# Reading side-chain swaps in a minibinder for RimO

The surface this binder covers is built around a helix that mixes charged and hydrophobic side chains, with a strand and several loops nearby. It belongs to the N-terminal MTTase domain of RimO, the ribosomal protein uS12 methylthiotransferase of Rhodopseudomonas palustris.

The target sequence is: PKISFVSLGCPKALVDSERIITRLRAEGYELARKHDGADLVIVNTCGFLDSAKQESLAAIGEAMATNGKVIVTGCMGAEPEQIEAAYPGVLSITGPQQYESVLEAVHRARP

The starting 92-residue minibinder is: SESQEALDEWFEWFDELSPEEYKVFLKTLKQFEKFALKETGKKPDELTNLEAFKVFMKFMEYLKEQGNLDGLKIFIQAHHNVFAMMIKEFNQ

Computed backbone of the complex, before any changes:
């Protein structure tokens, strides 16, 4: 399965994304930069500022519209209510300390 | 965005790693996780941006003091854009 990745907003979110991507590749998943060729999209969110929250929500919406199979992680995932209200179809929402939960969510989303 | 461009660039670098470089990178990331936990009591995922910046700087010093130049080199290669973004954010 091919997985695309969106990383938003802040340097720490980028570091977290790099760690997740490295582990997914080590487990044999194929990686893509674009949603429309992917089986699954992971959006690593930033919730530090209101503008970053809106950017994160917009990125989730774009991924949902393009692919439909979206996992959300990162800072906004710790308080999932806003995401659940806007996009109830998201496959999984995990918080920032949930690196293994992201891997589990990817595992569960496999056909 | 600046973060997505940095991730795209990192991805290209990561795809070009030799098997030996990849092993060094995985080992170094493991060391960073242990170092961060020992230094702060938190896993890297739990750190704020400022805490992460400080731990990154301390970890590079640690690698240098240990004589682990391969680890230091690959850590800098992987994170140079992140460092630039963090320095810009926190030195202003």
């Amino acid at each position: 399965p091919k997985i695309s990745f969106v990383s938003l907003g802040c340097p720490k979110a980028l570091v977290d994304s790099e760690r997740i991507i490295t582990r997914l590749r080590a487990e044999g998943y194929e990686l893509a930069r674009k949603h429309d060729g992917a089986d699954l999209v992971i959006v690593n969110t930033c919730g530090f500022l209101d503008s970053a929250k809106q950017e994160s929500l917009a990125a989730i919406g774009e991924a949902m519209a393009t692919n439909g199979k979206v996992i959300v992680t990162g800072c906004m995932g710790a308080e999932p209510e806003q995401i659940e209200a806007a996009y109830p179809g998201v496959l999984s929402i995990t918080g920032p300390q949930q690196y293994e939960s992201v891997l589990e969510a990817v595992h569960r989303a496999r056909p | 965005s600046e973060s997505q461009e940095a991730l795209d660039e990192w991805f290209e670098w990561f795809d070009e790693l030799s098997p030996e470089e990849y092993k060094v990178f995985l080992k170094t990331l493991k060391q960073f996780e242990k170092f961060a936990l020992k230094e702060t009591g938190k896993k890297p995922d739990e750190l704020t941006n400022l805490e992460a910046f400080k731990v990154f700087m301390k970890f590079m010093e640690y690698l240098k003091e240990q004589g682990n130049l391969d680890g230091l080199k690959i850590f800098i290669q992987a994170h140079h854009n992140v460092f630039a973004m963090m320095i810009k954010e926190f030195n202003q």

Nothing here rests on measurement, as every structure and outcome is computed. Each variant is compared with the parent sequence, meaning the best design so far. Residues belong to the binder unless marked as the target's.

## 1. E33D

Is E33D a good idea for binding? It is: predicted affinity rises sharply. The starting design has no reliably modelled placement, whereas D33, in helix 2, forms a salt bridge with target R19. Both side chains are acidic, so the shorter one probably positions its charge better. This variant becomes the parent sequence.

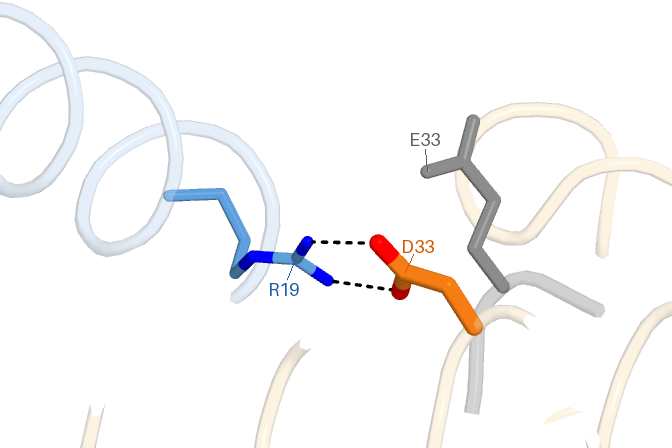
E33D beside target R19, with the old side chain gray, the new one orange and the target blue. The close-ups each come from a single predicted structure, whose polar contacts are dashed; the text goes by what most predictions agree on, which may be fewer bonds.

## 2. D8Y+F14L

Does D8Y+F14L leave binding increased, decreased or unchanged? Decreased, by prediction. In helix 1, D8 has no stable partner, while Y8 lies against target L31, A32 and R33. F14 rests on target T22 and R25, but L14 keeps only the R25 packing and loses a backbone hydrogen bond to it. Neither swap can be blamed alone, and both are set aside.

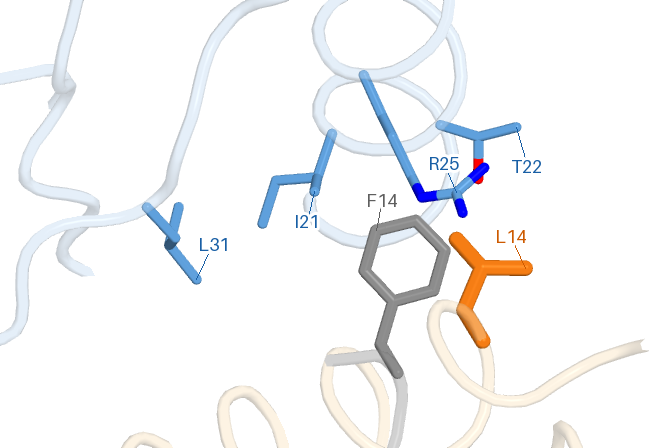
F14L with target I21, T22, R25 and L31.

## 3. F14E+E89I

If you introduce F14E+E89I, does binding go down? Yes, predicted binding drops steeply. E14 replaces aromatic packing with a hydrogen bond to target T22 and a salt bridge to target R25. In helix 4, I89 settles against target P11, which E89 only grazes. Meanwhile, L7 loses target F5 and F11 loses target I21, so the polar gains may not repay the lost hydrophobic contact.

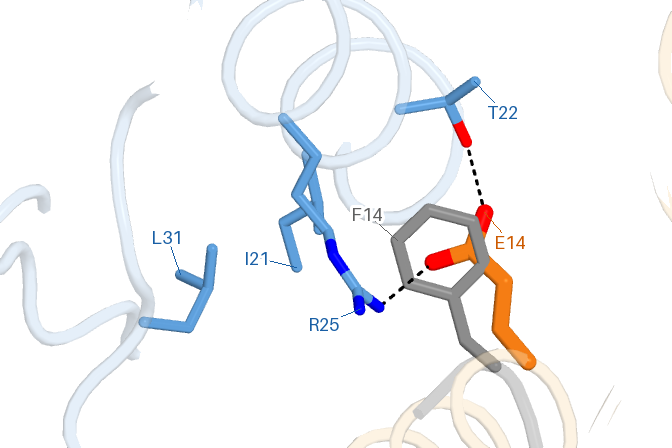
F14E with target I21, T22, R25 and L31.

## 4. Q4W+E46I

Is Q4W+E46I going to bind worse? Yes, far worse in the prediction. In the parent sequence, Q4 in helix 1 hydrogen-bonds to the backbone of target S7, and loop residue E46 brushes target K12 and Q97. The variant cannot be placed with confidence. Tryptophan may fit poorly beside the target strand, but that remains a guess.

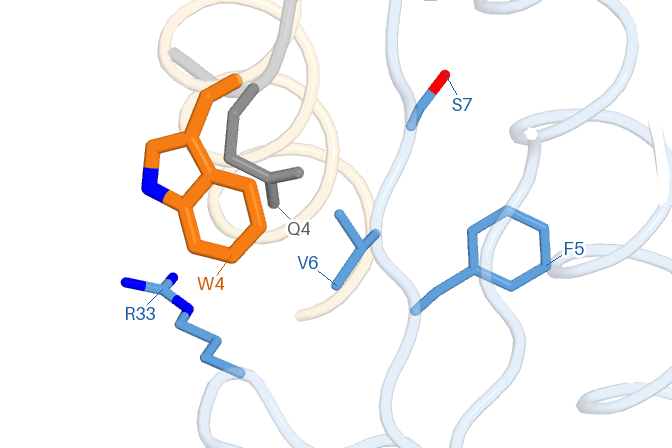
Q4W with target F5, V6, S7 and R33.

## 5. F14S+L26T

Will F14S+L26T let the binder engage more strongly? No, slightly less strongly, as modelled. Serine hydrogen-bonds to target R25 but gives up the ring's packing, and T26 in helix 2 loses a faint contact with target T22. The contacts do not explain why this costs so much less than F14E+E89I.

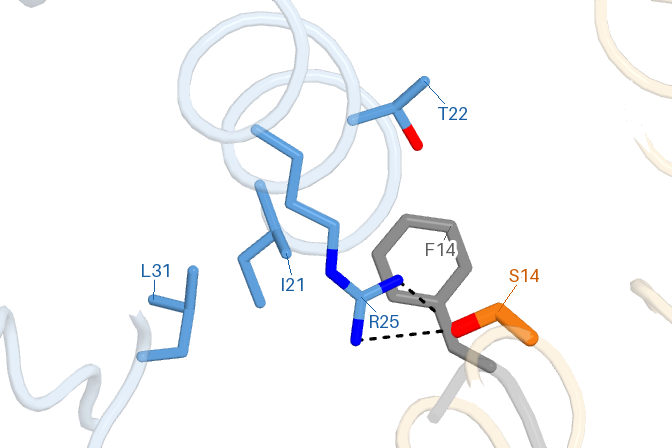
F14S with target I21, T22, R25 and L31.

## 6. W10F+K34E

Would W10F+K34E be a step backward? Yes, predicted binding worsens slightly. W10 in helix 1 spans target E18 and I21, while the smaller phenylalanine reaches only the former. Position 34 reverses its charge but has no lasting target contact either way. The parent sequence still carries only E33D.

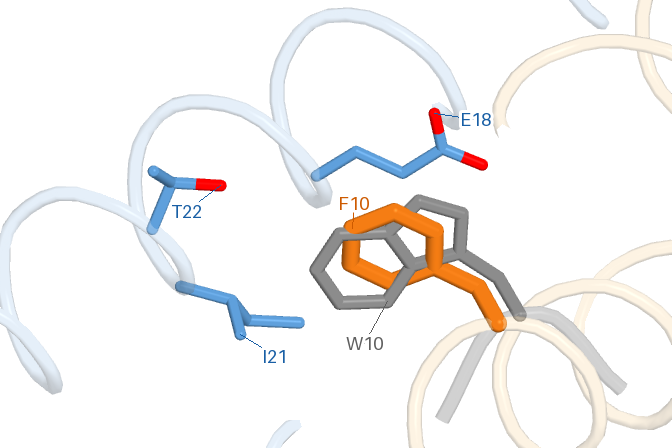
W10F with target E18, I21 and T22.

## 7. D8Y+F11M

Is D8Y+F11M a good idea or a bad one? A good one, since computed affinity rises. Unlike D8, Y8 reaches target R33, packing against it and hydrogen-bonding to its backbone. Flexible M11 preserves phenylalanine's hydrophobic contacts with target I21 and L31. Tyrosine also appears in the unfavorable D8Y+F14L, so it guarantees no gain by itself. Both swaps are carried forward.

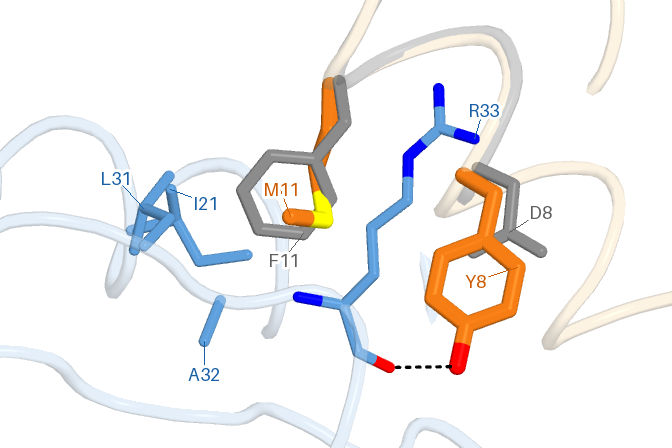
D8Y+F11M with target I21, L31, A32 and R33.

## 8. P44V+T48N

How would you classify binding after P44V+T48N? It is predicted to increase. In the loop before helix 3, V44 retains proline's backbone hydrogen bond to target K12, and N48 lightly meets that lysine, where T48 has no regular partner. D45 gains a hydrogen bond to the backbone of target Y99, suggesting that the loop sits better. Both swaps join the parent sequence.

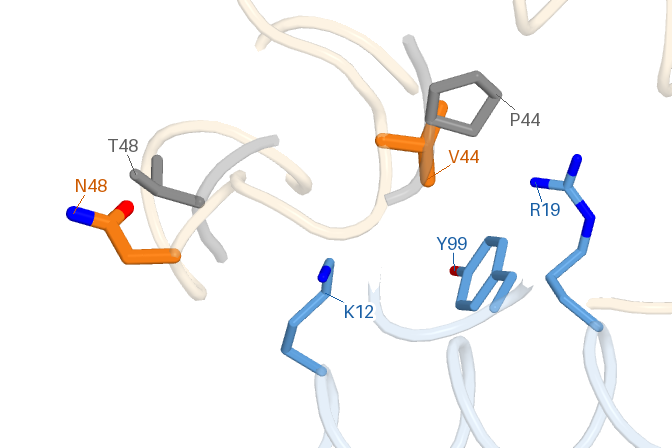
P44V+T48N with target K12, R19 and Y99.

## 9. W10F

If you introduce W10F alone, does binding go down? No, it is expected to hold steady. The smaller ring again keeps target E18 and loses target I21. New packing elsewhere in helix 1, including A6 against target L14, may compensate. W10 stays.

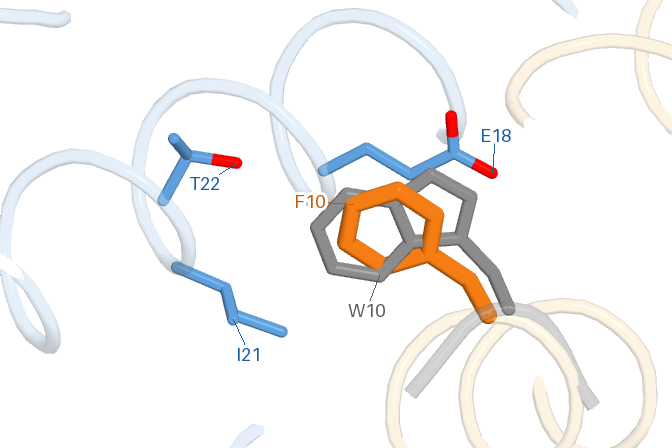
W10F with target E18, I21 and T22.

## 10. M85L

Is M85L going to bind worse? No, about equally in the model. Methionine and leucine both rest on target P11 from helix 4, so either hydrophobic side chain seems adequate for covering the proline ring. The parent sequence keeps M85.

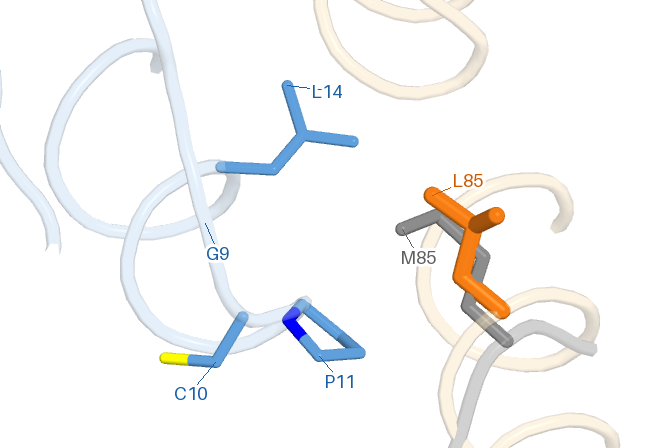
M85L with target G9, C10, P11 and L14.

## 11. D45L+M85Y

Will D45L+M85Y strengthen the binder's hold? No, the predicted hold is far weaker. Leucine keeps aspartate's packing on target Q97 and Y99 and reaches target K12 and D16, but loses the hydrogen bonds to the target backbone at Q98 and Y99. Y85 keeps target P11, adding packing on target C10 and a hydrogen bond to target G9. The lost loop bonds or tyrosine's bulk could be responsible.

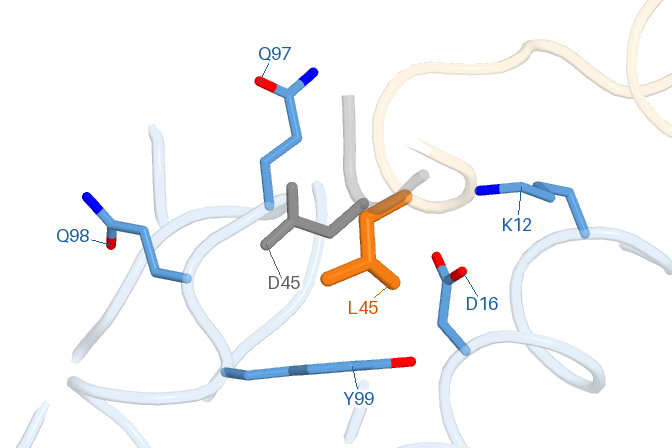
D45L with target K12, D16, Q97, Q98 and Y99.

## 12. D45S

Would D45S be a step backward? No, the prediction is more like standing still. Serine also loses the bonds to target Q98 and Y99, but stays against target Q97 and Y99 and bonds to target K12 through its own backbone. Aspartate's bonds therefore appear replaceable, though D45 stays.

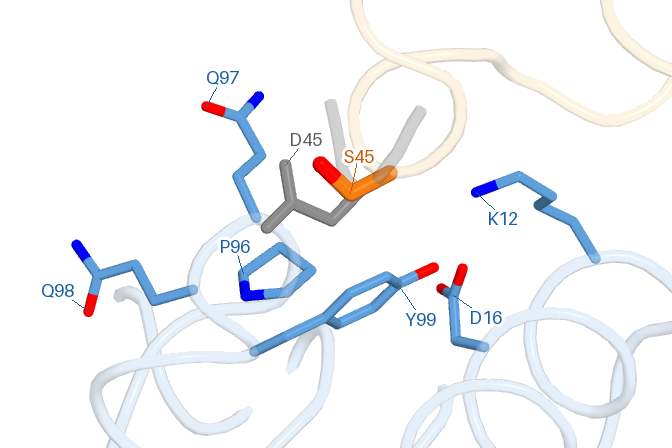
D45S with target K12, Q97, Q98 and Y99.

## 13. Q4F+D45F

Good idea or bad idea: Q4F+D45F? Bad, as predicted binding drops. F4 still touches target V6 but loses glutamine's hydrogen bonds to the target backbone at F5 and S7. F45 likewise gives up aspartate's bonds, lying against target D16 and Y99 with a backbone bond to target K12. Both rings may leave polar target groups without partners.

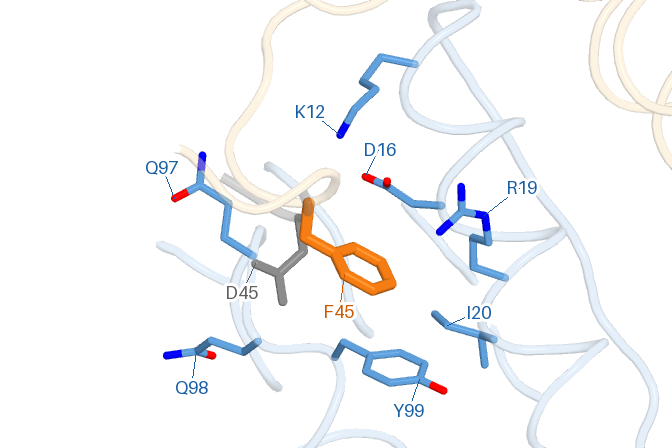
D45F with target K12, D16, Q98 and Y99.

## 14. D45L+N49M

With D45L+N49M, is binding increased, decreased or unchanged? Essentially unchanged, as computed. L45 loses aspartate's hydrogen bonds and rests on target D16 and Y99. In helix 3, M49 keeps target P11, loses target C10 and trades a hydrogen bond to target K12 for packing. Since leucine is tolerated here, either M49 compensates or M85Y contributes to the steep loss with D45L+M85Y. Neither swap is kept.

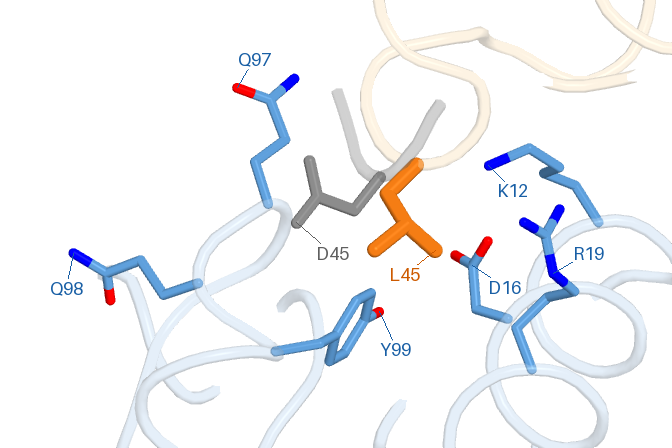
D45L with target K12, D16, Q97 and Y99.

## 15. W10N

Does binding go down with W10N? No, predicted binding holds steady. Asparagine still meets target I21 and hydrogen-bonds to target E18 and R25, perhaps offsetting the missing ring. The binder also shifts on the target, so the effect is not purely local. W10 remains.

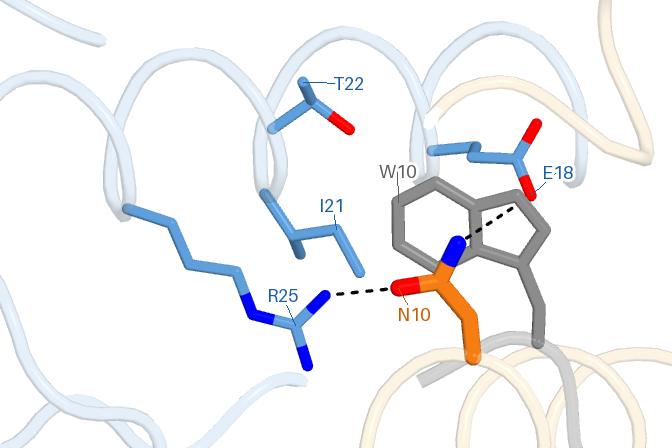
W10N with target E18, I21, T22 and R25.

## 16. A6F

Is the A6F variant going to bind worse? No, it is predicted to bind about equally. Alanine in helix 1 hardly reaches target L14, whereas phenylalanine packs against it. The added hydrophobic contact brings no clear benefit, and A6 stays.

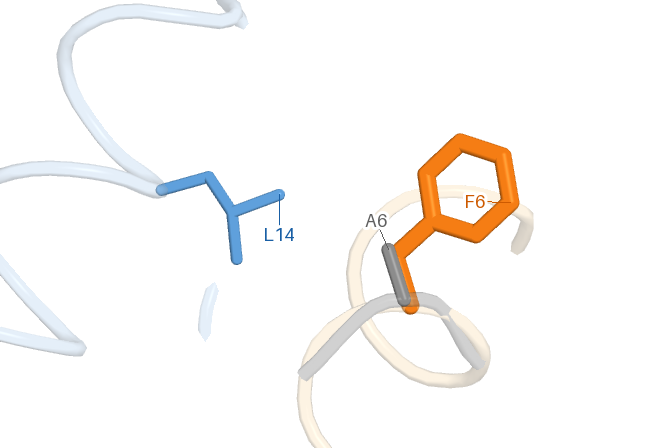
A6F with target L14.

## 17. F14L+F25Y+F56M

Will F14L+F25Y+F56M let the binder engage more strongly? Yes, according to the prediction. L14 keeps target R25 but releases target T22. In helix 2, Y25 packs against and hydrogen-bonds to that threonine, which F25 only skims. M56 in helix 3 maintains the contact with target V15. Tyrosine plausibly takes over what position 14 gives up, although no variant isolates it. All three swaps are carried forward.

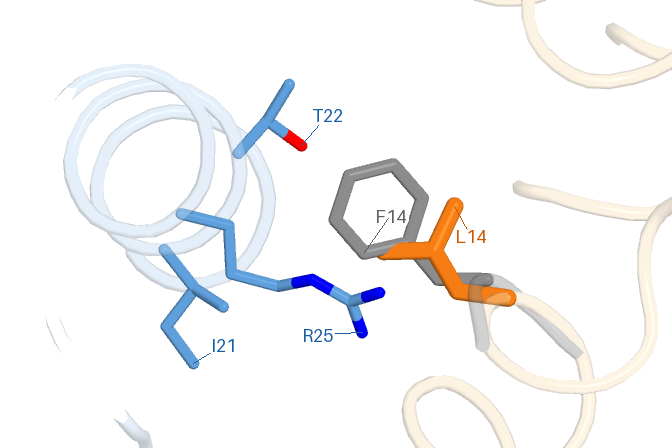
F14L with target I21, T22 and R25.

## 18. E5Y+D45F

Would E5Y+D45F be a step backward? Yes, modelled binding worsens. Y5 in helix 1 loses glutamate's salt bridge to target K34 and finds no replacement. F45 again exchanges the bonds to target Q98 and Y99 for contacts with target K12 and D16. Either loss could matter, and the parent sequence stands.

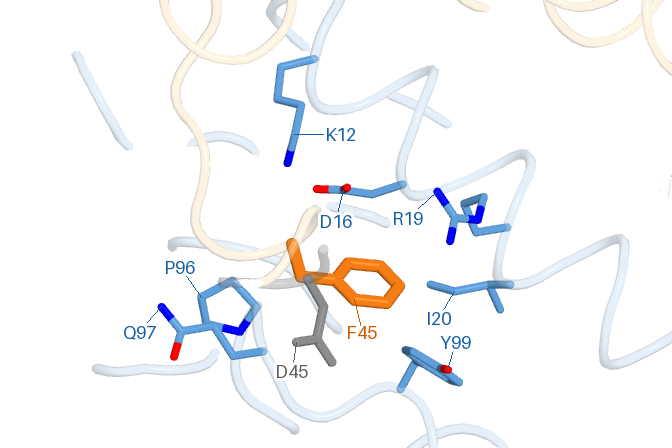
D45F with target K12, D16, Q97 and Y99.

## What the target wants from a binder

The best design carries D8Y+F11M+F14L+F25Y+E33D+P44V+T48N+F56M. Its interface is confidently modelled, and its predicted binding is far better than the start's.

Its sequence is: SESQEALYEWMEWLDELSPEEYKVYLKTLKQFDKFALKETGKKVDELNNLEAFKVMMKFMEYLKEQGNLDGLKIFIQAHHNVFAMMIKEFNQ

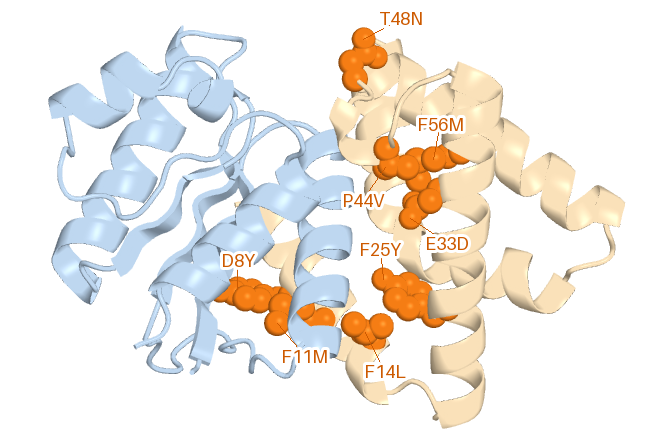
The final complex, with the target pale blue, the binder pale orange and side chains that differ from the start as orange spheres.

The predictions most clearly favor aspartate at position 33, opposite target R19. They also favor polar partners for the target's exposed backbone: S3 for target G9, Q4 for target F5 and S7, and D45 for target Q98 and Y99, though serine does about as well at 45. E5 and D15 pair with the basic target residues K34 and R25, while Y25 offers target T22 both a ring and a hydroxyl.

Hydrophobic side chains carry much of the rest. L7, W10, M11 and L14 cover the target patch around I21, R25 and L31. M56 and V82 meet target V15, and M85 and M86 cover target P11. Y8 with M11, V44 with N48, and L14 with Y25 and M56 are supported as groups, while positions 6, 10 and 85 each tolerate the single swaps tried.

The predictions disfavor variants that put aromatic rings in place of the polar side chains at 4, 5 or 45, and those that remove F14 without Y25 and M56 alongside, as well as D45L+M85Y. These warnings all come from combined swaps, so they apply most firmly to the combinations tested.